# An antibody Fv against the Streptomyces e9imm peptide

Target, the e9imm peptide: MMTRGTAVAMVQKIMDGGCADDAEADGLLEALDRGLACPSGYICDLIFWPEGREPTAAEVVEQALTYKHLALRGSGRPVSG

Starting Fv: VH: EVQLVESGGGLVQPGGSLRLSCAASGFTISEAFMHWVRQAPGKGLEWVGLIAPKARRKIYDPKFQDRATISADNSKNTAYLQMNSLRAEDTAVYYCARLENGHLQYWGQGTLVTVSS VL: DIQMTQSPSSLSASVGDRVTITCRASRDIGNRLNWYQQKPGKAPKVLIYYADRLAEGVPSRFSGSGSGTDYTLTISSLQPEDFATYYCLQGSHGTGTFGQGTKVEIK

A model of the two together, with the target as the first chain:
């Protein structure tokens, strides 16, 4: 179960080049896709193929949560535990 | 007024290396996503890789991962593609391009690399 | 690992014809698909981005459509200057992938 704060920190690490190598970065990207219920490769695209200007880490996570929110049929209600 | 100019092409022996330059003007290269794309004579476009702003991350097509390096020199406002262990199938026109709004908006004219003995 | 299948590989058409070119991705790419035109001896030029958005300065006879895995470039009334090769590019799933290209020849 991934929190928003954890997701933002992971995205920020990738964007800052803070990973030790490509394997670590790819692992974080895969974990983000799974943890935010996005298709494989989705988070990587938001970071490296941005549709506007370069996003912040928070904006990347917000876009990912919008995808998840739409997949939950657009109720606007957050998923509760 | 954005311009990209590739250079460094020419004849290279099999097994050799190349280092191509992409000189940028009209923008600061360290703030851009820069891509390399190649095209063998009579063939389609082939994506090689990208370098993210401030060289924070580099991503390559797996077929080039072990022998290609994309880099940038901010003092010269120039991106580079280094390729090693060249073979005849590496003969191509090599382009650099700048990503803008999710697409490759600006392209250089390309530089031809010929790998032949 | 994304495969892009572009069809047809070539076609011949007359001025005024409606031309369609398709790209199919091996999985959902979320409308992150661009179309490029390339004329002989020139660098590619973007026509359509994000599946259906017309790039600046591109004539309105060009349009894009599709979603998920299936995408189409349409030229509503072919002009002599549209003789070129067309490529789709997906920029999702880590790496970029071009389709194989479609050469459009004017009869």
């Amino acid at each position: 179960m991934m929190t928003r704060g954890t997701a933002v920190a992971m995205v920020q690490k990738i964007m800052d080049g803070g990973c030790a190598d490509d394997a670590e970065a790819d692992g974080l990207l895969e974990a983000l896709d799974r943890g935010l219920a996005c298709p494989s490769g989705y988070i990587c695209d938001l970071i490296f193929w941005p549709e506007g200007r370069e996003p912040t880490a928070a904006e990347v996570v917000e876009q990912a949560l919008t995808y998840k929110h739409l997949a939950l049929r657009g109720s606007g209600r957050p998923v509760s535990g | 007024e954005v311009q990209l100019v590739e250079s460094g092409g020419g004849l290279v022996q099999p097994g050799g290396s190349l280092r191509l330059s992409c000189a940028a003007s009209g923008f600061t290269i360290s703030e851009a996503f820069m891509h390399w794309v190649r095209q063998a004579p009579g063939k389609g476009l082939e994506w090689v890789g990208l370098i993210a702003p401030k060289a924070r991350r580099k991503i390559y097509d797996p077929k080039f991962q072990d022998r290609a390096t994309i880099s940038a020199d901010n003092s010269k406002n120039t991106a580079y593609l280094q390729m090693n262990s060249l073979r005849a199938e590496d003969t191509a026109v090599y382009y650099c391009a700048r990503l803008e709004n999710g697409h490759l908006q600006y392209w250089g004219q390309g530089t031809l690399v010929t790998v032949s003995s | 690992d994304i495969q892009m299948t572009q069809s047809p590989s070539s076609l011949s058409a007359s001025v005024g014809d409606r031309v369609t070119i398709t790209c199919r991705a091996s999985r959902d790419i979320g409308n992150r698909l661009n179309w490029y035109q390339q004329k002989p001896g020139k660098a590619p030029k973007v026509l359509i981005y994000y599946a259906d958005r017309l790039a600046e300065g591109v004539p309105s006879r060009f349009s894009g459509s599709g979603s998920g895995t299936d995408y189409t470039l349409t030229i509503s009334s072919l002009q002599p200057e549209d003789f070129a090769t067309y490529y789709c590019l997906q920029g999702s799933h880590g790496t970029g992938t071009f389709g194989q290209g479609t050469k459009v020849e004017i009869k």

The site centred on the target's Phe48, Trp49 and Pro50, where a helix runs out into a loop. Both antibody chains approached Trp49, with acidic side chains on either flank: Asp22 and Asp26 toward the heavy chain's CDR-H2, Asp45 and Glu51 toward the light chain.

Binder residues carry H: or L: and are numbered sequentially along each chain; unprefixed residues are the target's. Each mutant was built on, and compared with, the best design so far, called the template. All structures and effects were computed from predicted interfaces, and none was measured.

## Around Phe48, Trp49 and Pro50

The first mutant was H:H35I/H:G102L. H:His35 had packed against Trp49, and H:Gly102 had made a backbone hydrogen bond with Pro50. Under these substitutions, predicted binding was worse. The isoleucine found no steady partner, and the leucine lay against Glu51 without the backbone bond. H:Leu99 also lost Pro50, so either substitution could have loosened the hold on this loop.

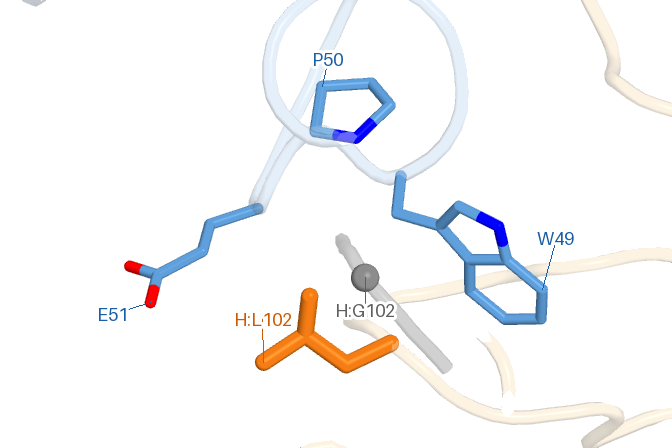
H:G102L beside Trp49, Pro50 and Glu51, with the old side chain gray, the new one orange and target residues blue. In every panel, a dashed line is a polar contact in that particular model; the description keeps to bonds found in a majority of the models.

H:F33Y/H:K58R altered a phenylalanine lying against Phe48, Pro50 and Glu54, and a lysine with no steady contact. With this pair, the modelled affinity rose, and the mutant became the template. H:Tyr33 kept the ring's packing and added Ile47, hydrogen bonding to its backbone, while H:Arg58 only grazed Asp22. The hydroxyl was the more obvious explanation, although neither substitution was tested alone.

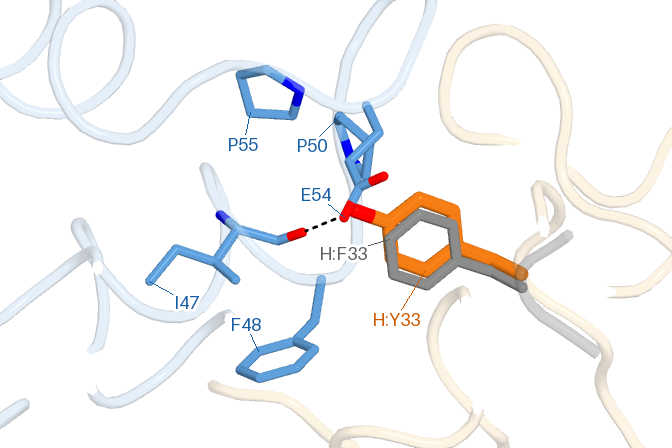
H:F33Y among Ile47, Phe48, Pro50 and Glu54.

L:G96F replaced a CDR-L3 glycine that just brushed Trp49. This mutant seemed, in the model, to bind far less strongly than the template. The new ring did pack on Trp49, but the hydrogen bonds from L:Gly94 to Trp49 and from L:Ser92 to Asp45 disappeared. The added bulk probably displaced CDR-L3.

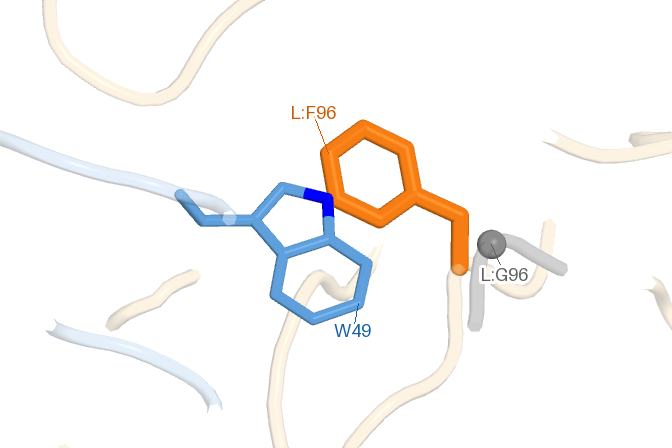
L:G96F next to Trp49.

H:G102Y/L:G96I changed the same glycine along with the one bonded to Pro50. Swapped into the template, the pair impaired predicted binding. H:Tyr102 traded the backbone bond for packing on Pro50 and Glu51 and a hydrogen bond to Glu51. L:Ile96 reached Trp49, but the framework residue H:Trp47 lost it, again suggesting crowding.

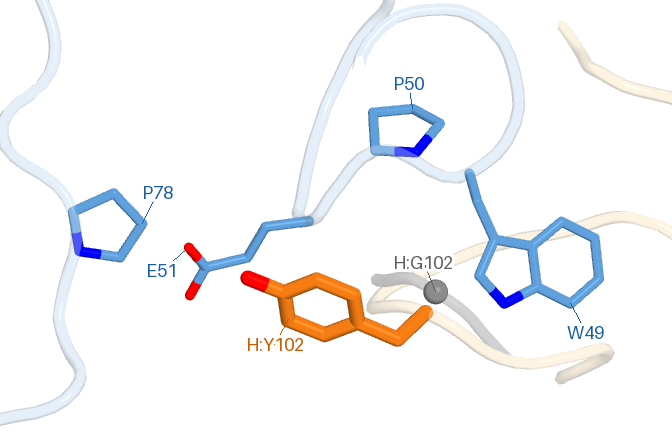
H:G102Y with Trp49, Pro50 and Glu51.

## The light-chain side

In L:Y50N/L:T95A, the original tyrosine had rested on Glu51 and the threonine had skimmed Trp49. The mutant was expected to keep about the template's affinity, and was not carried forward. L:Asn50 hydrogen bonded to Glu51, perhaps offsetting a lost salt bridge from L:Arg53, and L:Ala95 stayed marginal. Neither original side chain looked essential.

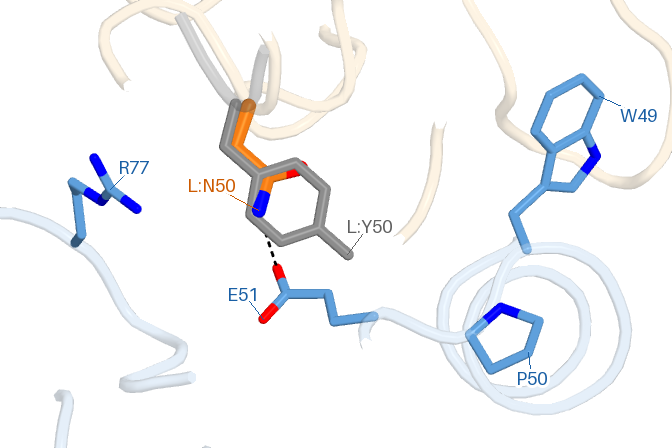
L:Y50N near Trp49, Pro50 and Glu51.

L:G96P returned to the glycine at the edge of Trp49. Under this substitution, computed binding was much worse. Proline packed on the indole, but H:Leu50 lost its contact there and the L:Gly94 backbone bond went again. Since even a compact side chain fared badly, the position may have needed glycine's backbone freedom as well as its small size.

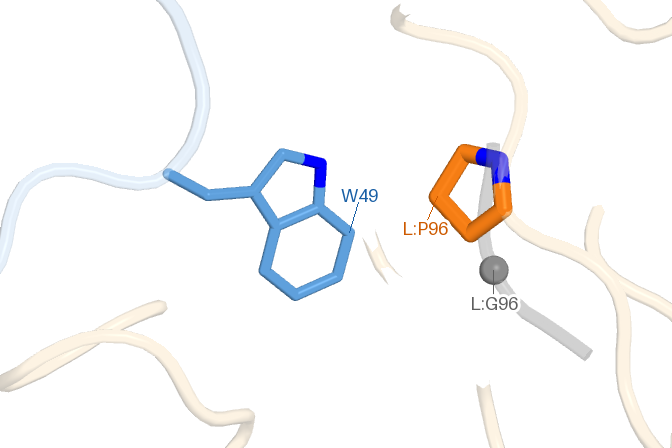
L:G96P beside Trp49.

## The heavy-chain loops

H:R57Y/H:R58K removed an arginine that formed salt bridges with Asp22 and Asp26 and packed on Phe48, and restored lysine at the neighbour that grazed Asp22. With these substitutions, predicted affinity fell. H:Tyr57 packed on Ala25 and Phe48, and H:Lys58 made no steady contact. The likeliest cost was leaving the aspartates without their positive partner.

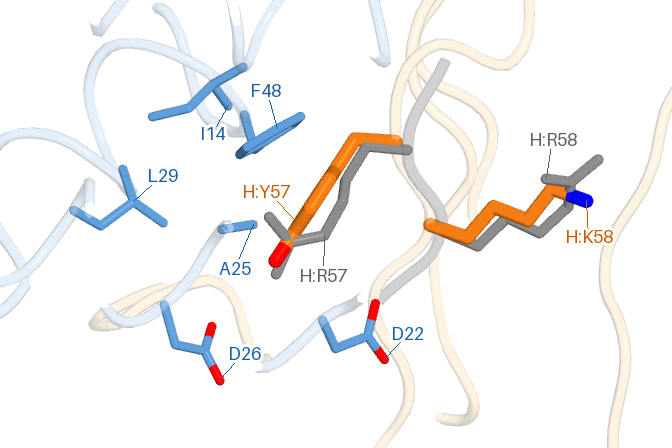
H:R57Y/H:R58K facing Asp22, Ala25, Asp26 and Phe48.

H:L99I was an isomeric substitution at a leucine touching both Trp49 and Pro50. The mutant appeared to bind less strongly in the prediction. Isoleucine lost Trp49 and hardly reached Pro50, and new polar contacts from H:Arg56 and H:Gly102 did not compensate. Branching nearer the backbone presumably put the bulk in the wrong place.

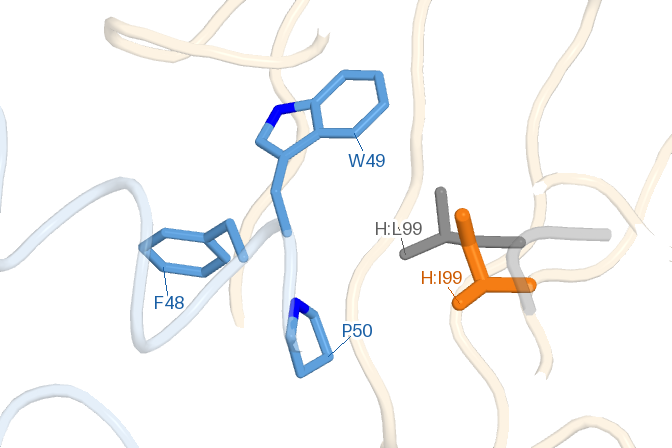
H:L99I with Phe48, Trp49 and Pro50.

H:N101Y replaced an asparagine hydrogen bonded to the backbone of Gly52. Placed in the template, it made no real difference to modelled binding and was not retained. The tyrosine lay against Glu51 and Gly52, apparently an even exchange of a polar contact for packing.

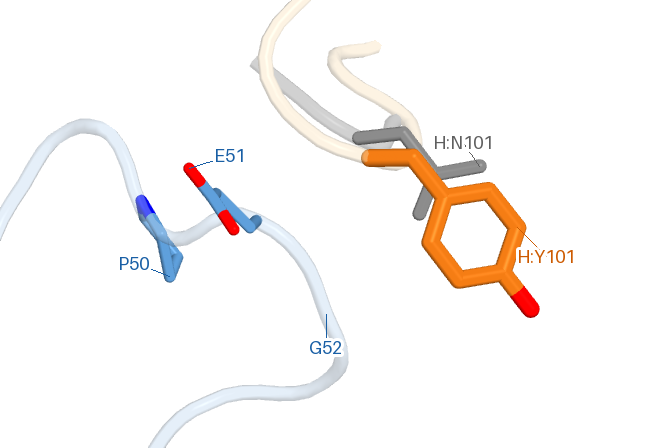
H:N101Y alongside Pro50, Glu51 and Gly52.

## The flanks of the site

L:H93I altered a histidine that hydrogen bonded to the Ser40 backbone, packed on Gly41 and bound Asp45 through its own backbone. The mutant was predicted to lose affinity. Of those contacts only the Asp45 bond survived, suggesting that the polar ring had given a useful hold on the Ser40 loop.

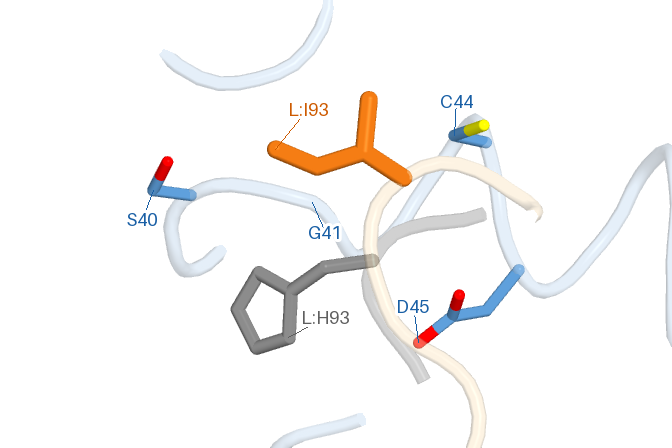
L:H93I near Ser40, Gly41 and Asp45.

H:R56K/L:G94T changed an arginine lying on Met15 and Asp16, and a glycine whose backbone bonded to Asp45 and Trp49. Under this pair, modelled binding was worse. H:Lys56 turned to a salt bridge with Glu54, while L:Thr94 touched Cys44 and lost the glycine's bonds. I suspected those bonds mattered more, but the effects could not be separated.

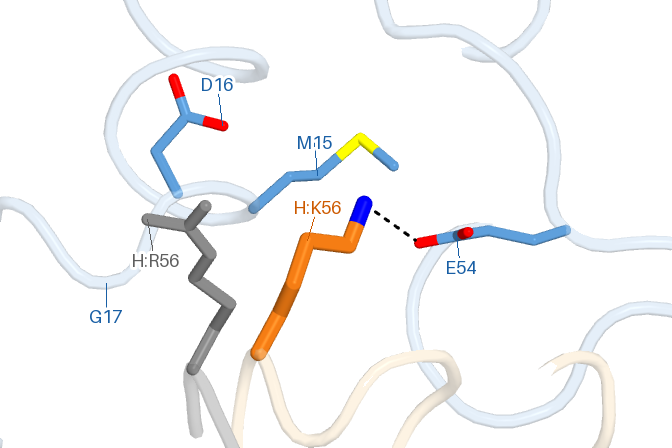
H:R56K with Met15, Asp16 and Glu54.

## The aromatic centre

H:H35L/L:T95Y approached Trp49 from both chains, replacing the histidine packed against it and the threonine that skimmed it. Here the predicted affinity fell steeply. The model could not place the binder reliably, so there were no contacts to interpret. Losing the histidine, accommodating a tyrosine, or both may have disrupted the pocket.

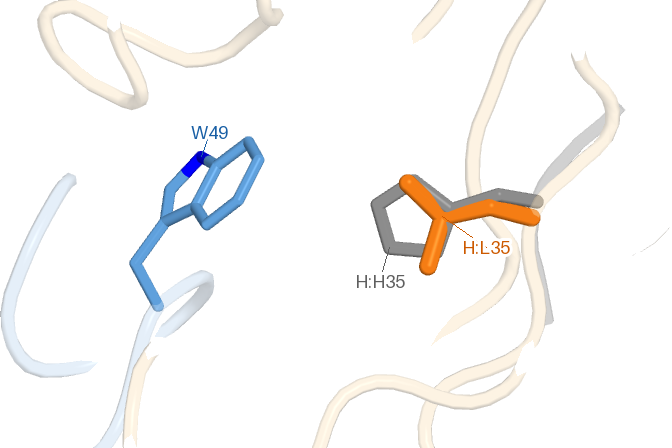
H:H35L beside Trp49.

H:Y33N/L:G96L removed the ring spanning Ile47, Phe48, Pro50 and Glu54, and again replaced the glycine next to Trp49. This mutant seemed to bind far less strongly in the computation, and it too gave no trustworthy complex. Asparagine could hardly have covered the same surface, but substitutions at L:Gly96 had been very costly by themselves, so the loss could not be assigned to position H:33.

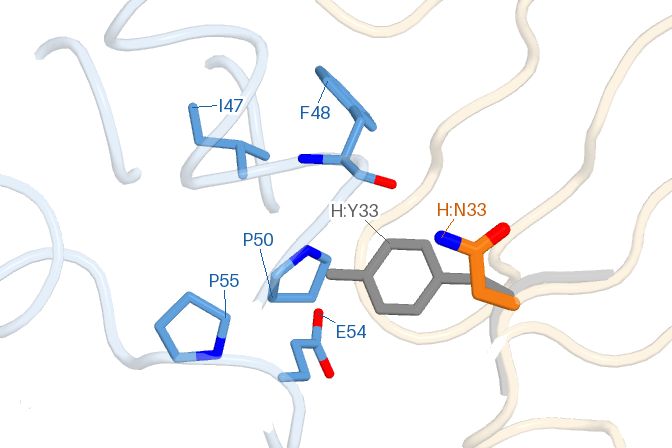
H:Y33N laid onto the template's pose, with Ile47, Phe48, Pro50 and Glu54.

H:Y33F/H:G102H took away the hydroxyl bonded to Ile47 and replaced the glycine bonded to Pro50. Introduced into the template, the pair impaired computed binding. H:Phe33 kept the packing without the hydrogen bond. H:His102 preserved the Pro50 bond, packed on Pro50 and Glu51, and bonded to the Trp49 backbone. The missing hydroxyl was a plausible cause, although L:Ser92 also lost Asp45 and the histidine could not be ruled out.

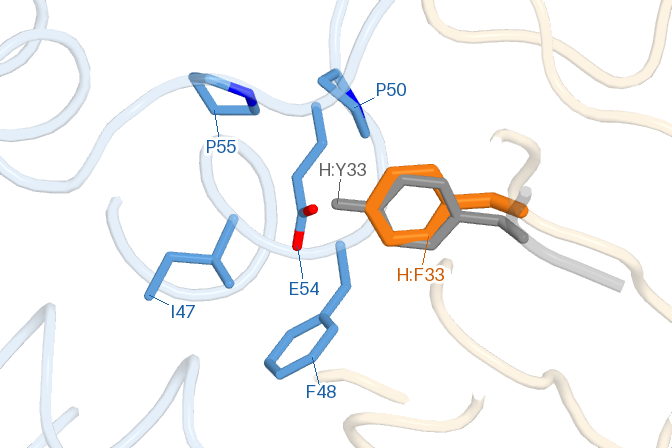
H:Y33F among Ile47, Phe48, Pro50 and Glu54.

L:G91S added a small side chain where glycine had made only glancing contact with Asp45 and Trp49. The mutant was predicted to gain affinity, and became the template. L:Ser91 packed on Trp49, as now did L:Leu89, and L:His93 engaged Ser40 more closely, though L:Ser92 lost its bond to Asp45. There appeared to be room here for serine to tighten the pocket.

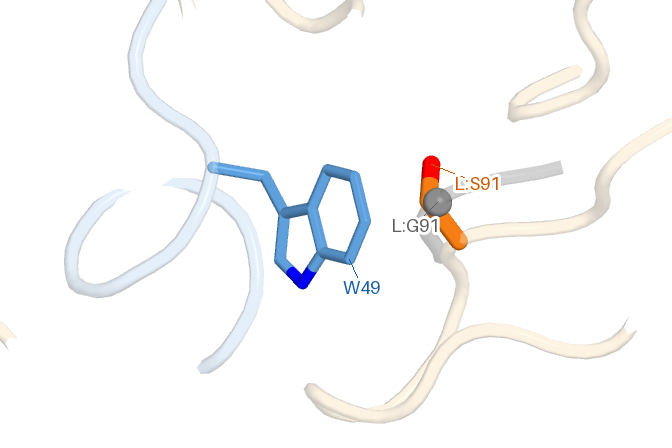
L:G91S next to Trp49.

## CDR-H2 and the helical face

H:A55Y put a large ring on a position with no steady target contact. Under this substitution, predicted binding was worse. The tyrosine packed on Met15, Ile47 and Phe48 and hydrogen bonded to Glu54, but the binder shifted on the target. H:Tyr33 lost its packing on Ile47, H:Pro53 lost Glu54 and L:His93 lost its bond to Ser40, so the new contacts seemed not to repay the move.

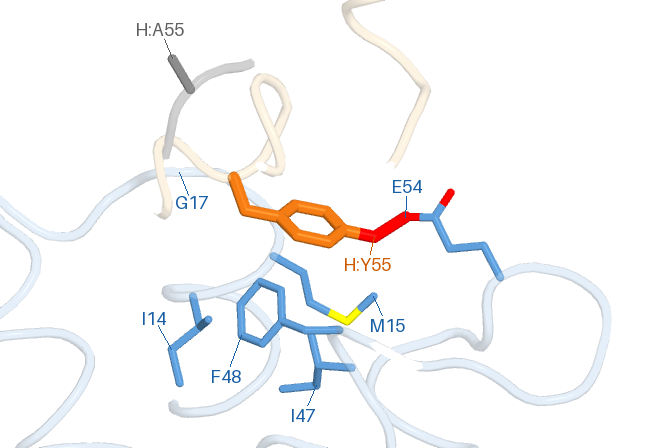
H:A55Y with Met15, Ile47, Phe48 and Glu54, the old binder laid onto the new pose.

H:A55Y/H:R57K combined that substitution with one at the arginine which, in this template, paired with Asp22 and packed on Phe48. With both, the modelled affinity rose sharply, and the mutant became the template. The binder shifted again, and H:Tyr55 made the same contacts as before. H:Lys57 now bridged Asp22 and Asp26 while packing on Ala25 and Phe48, H:Arg56 bonded to the Gly17 backbone, and H:Arg58 settled against Asp22.

Lysine was therefore what made the difference once the tyrosine was present, probably because its slimmer, flexible side chain suited the shifted loop. H:R57K was never tried alone, so how much it needed the tyrosine remained unknown.

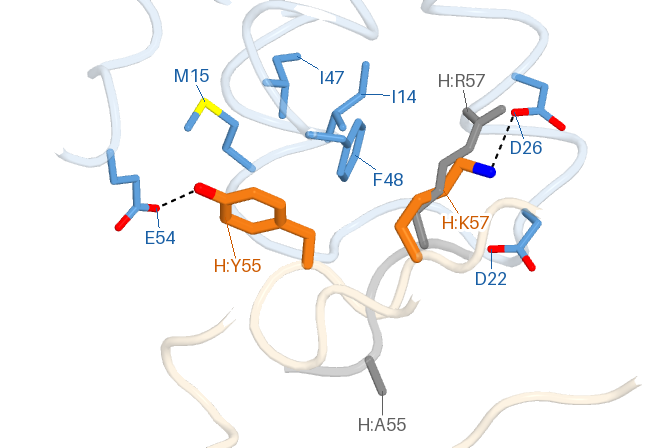
H:A55Y/H:R57K with Met15, Asp22, Asp26, Ile47 and Phe48, the old binder laid onto the new pose.

## The resulting interface

That last mutant was the best overall, carrying H:F33Y/H:A55Y/H:R57K/H:K58R/L:G91S. Its interface was modelled with confidence, and its predicted binding was far better than that of the starting Fv.

Final Fv: VH: EVQLVESGGGLVQPGGSLRLSCAASGFTISEAYMHWVRQAPGKGLEWVGLIAPKYRKRIYDPKFQDRATISADNSKNTAYLQMNSLRAEDTAVYYCARLENGHLQYWGQGTLVTVSS VL: DIQMTQSPSSLSASVGDRVTITCRASRDIGNRLNWYQQKPGKAPKVLIYYADRLAEGVPSRFSGSGSGTDYTLTISSLQPEDFATYYCLQSSHGTGTFGQGTKVEIK

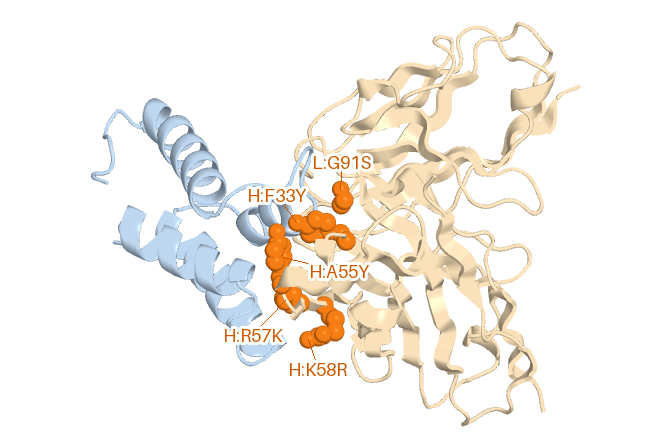
The final complex, with the target pale blue, the binder pale orange and side chains that differ from the start as orange spheres.

The predictions favored a close-fitting pocket for Trp49, lined by H:His35, H:Trp47, H:Leu50, H:Leu99 and a small serine at L:91. Beside it, they favored tyrosine at H:33, covering Phe48 and Pro50 and bonding to the Ile47 backbone. On the helical face they favored positive charge toward Asp22 and Asp26, best supplied by H:Lys57 and H:Arg58, with H:Tyr55 filling the hydrophobic patch of Met15, Ile47 and Phe48. The polar histidine at L:93 was also worth keeping, whereas L:50, L:95 and H:101 tolerated some change.

They argued against replacing L:Gly96, putting isoleucine at H:99, removing the charge at H:57, or introducing H:Tyr55 while H:57 remained arginine. Glycines at L:94 and H:102, whose backbones bonded to the target, also looked safest left alone, though they were only changed in pairs. Throughout, extra packing was a poor trade when it cost the existing fit around Trp49 and Pro50.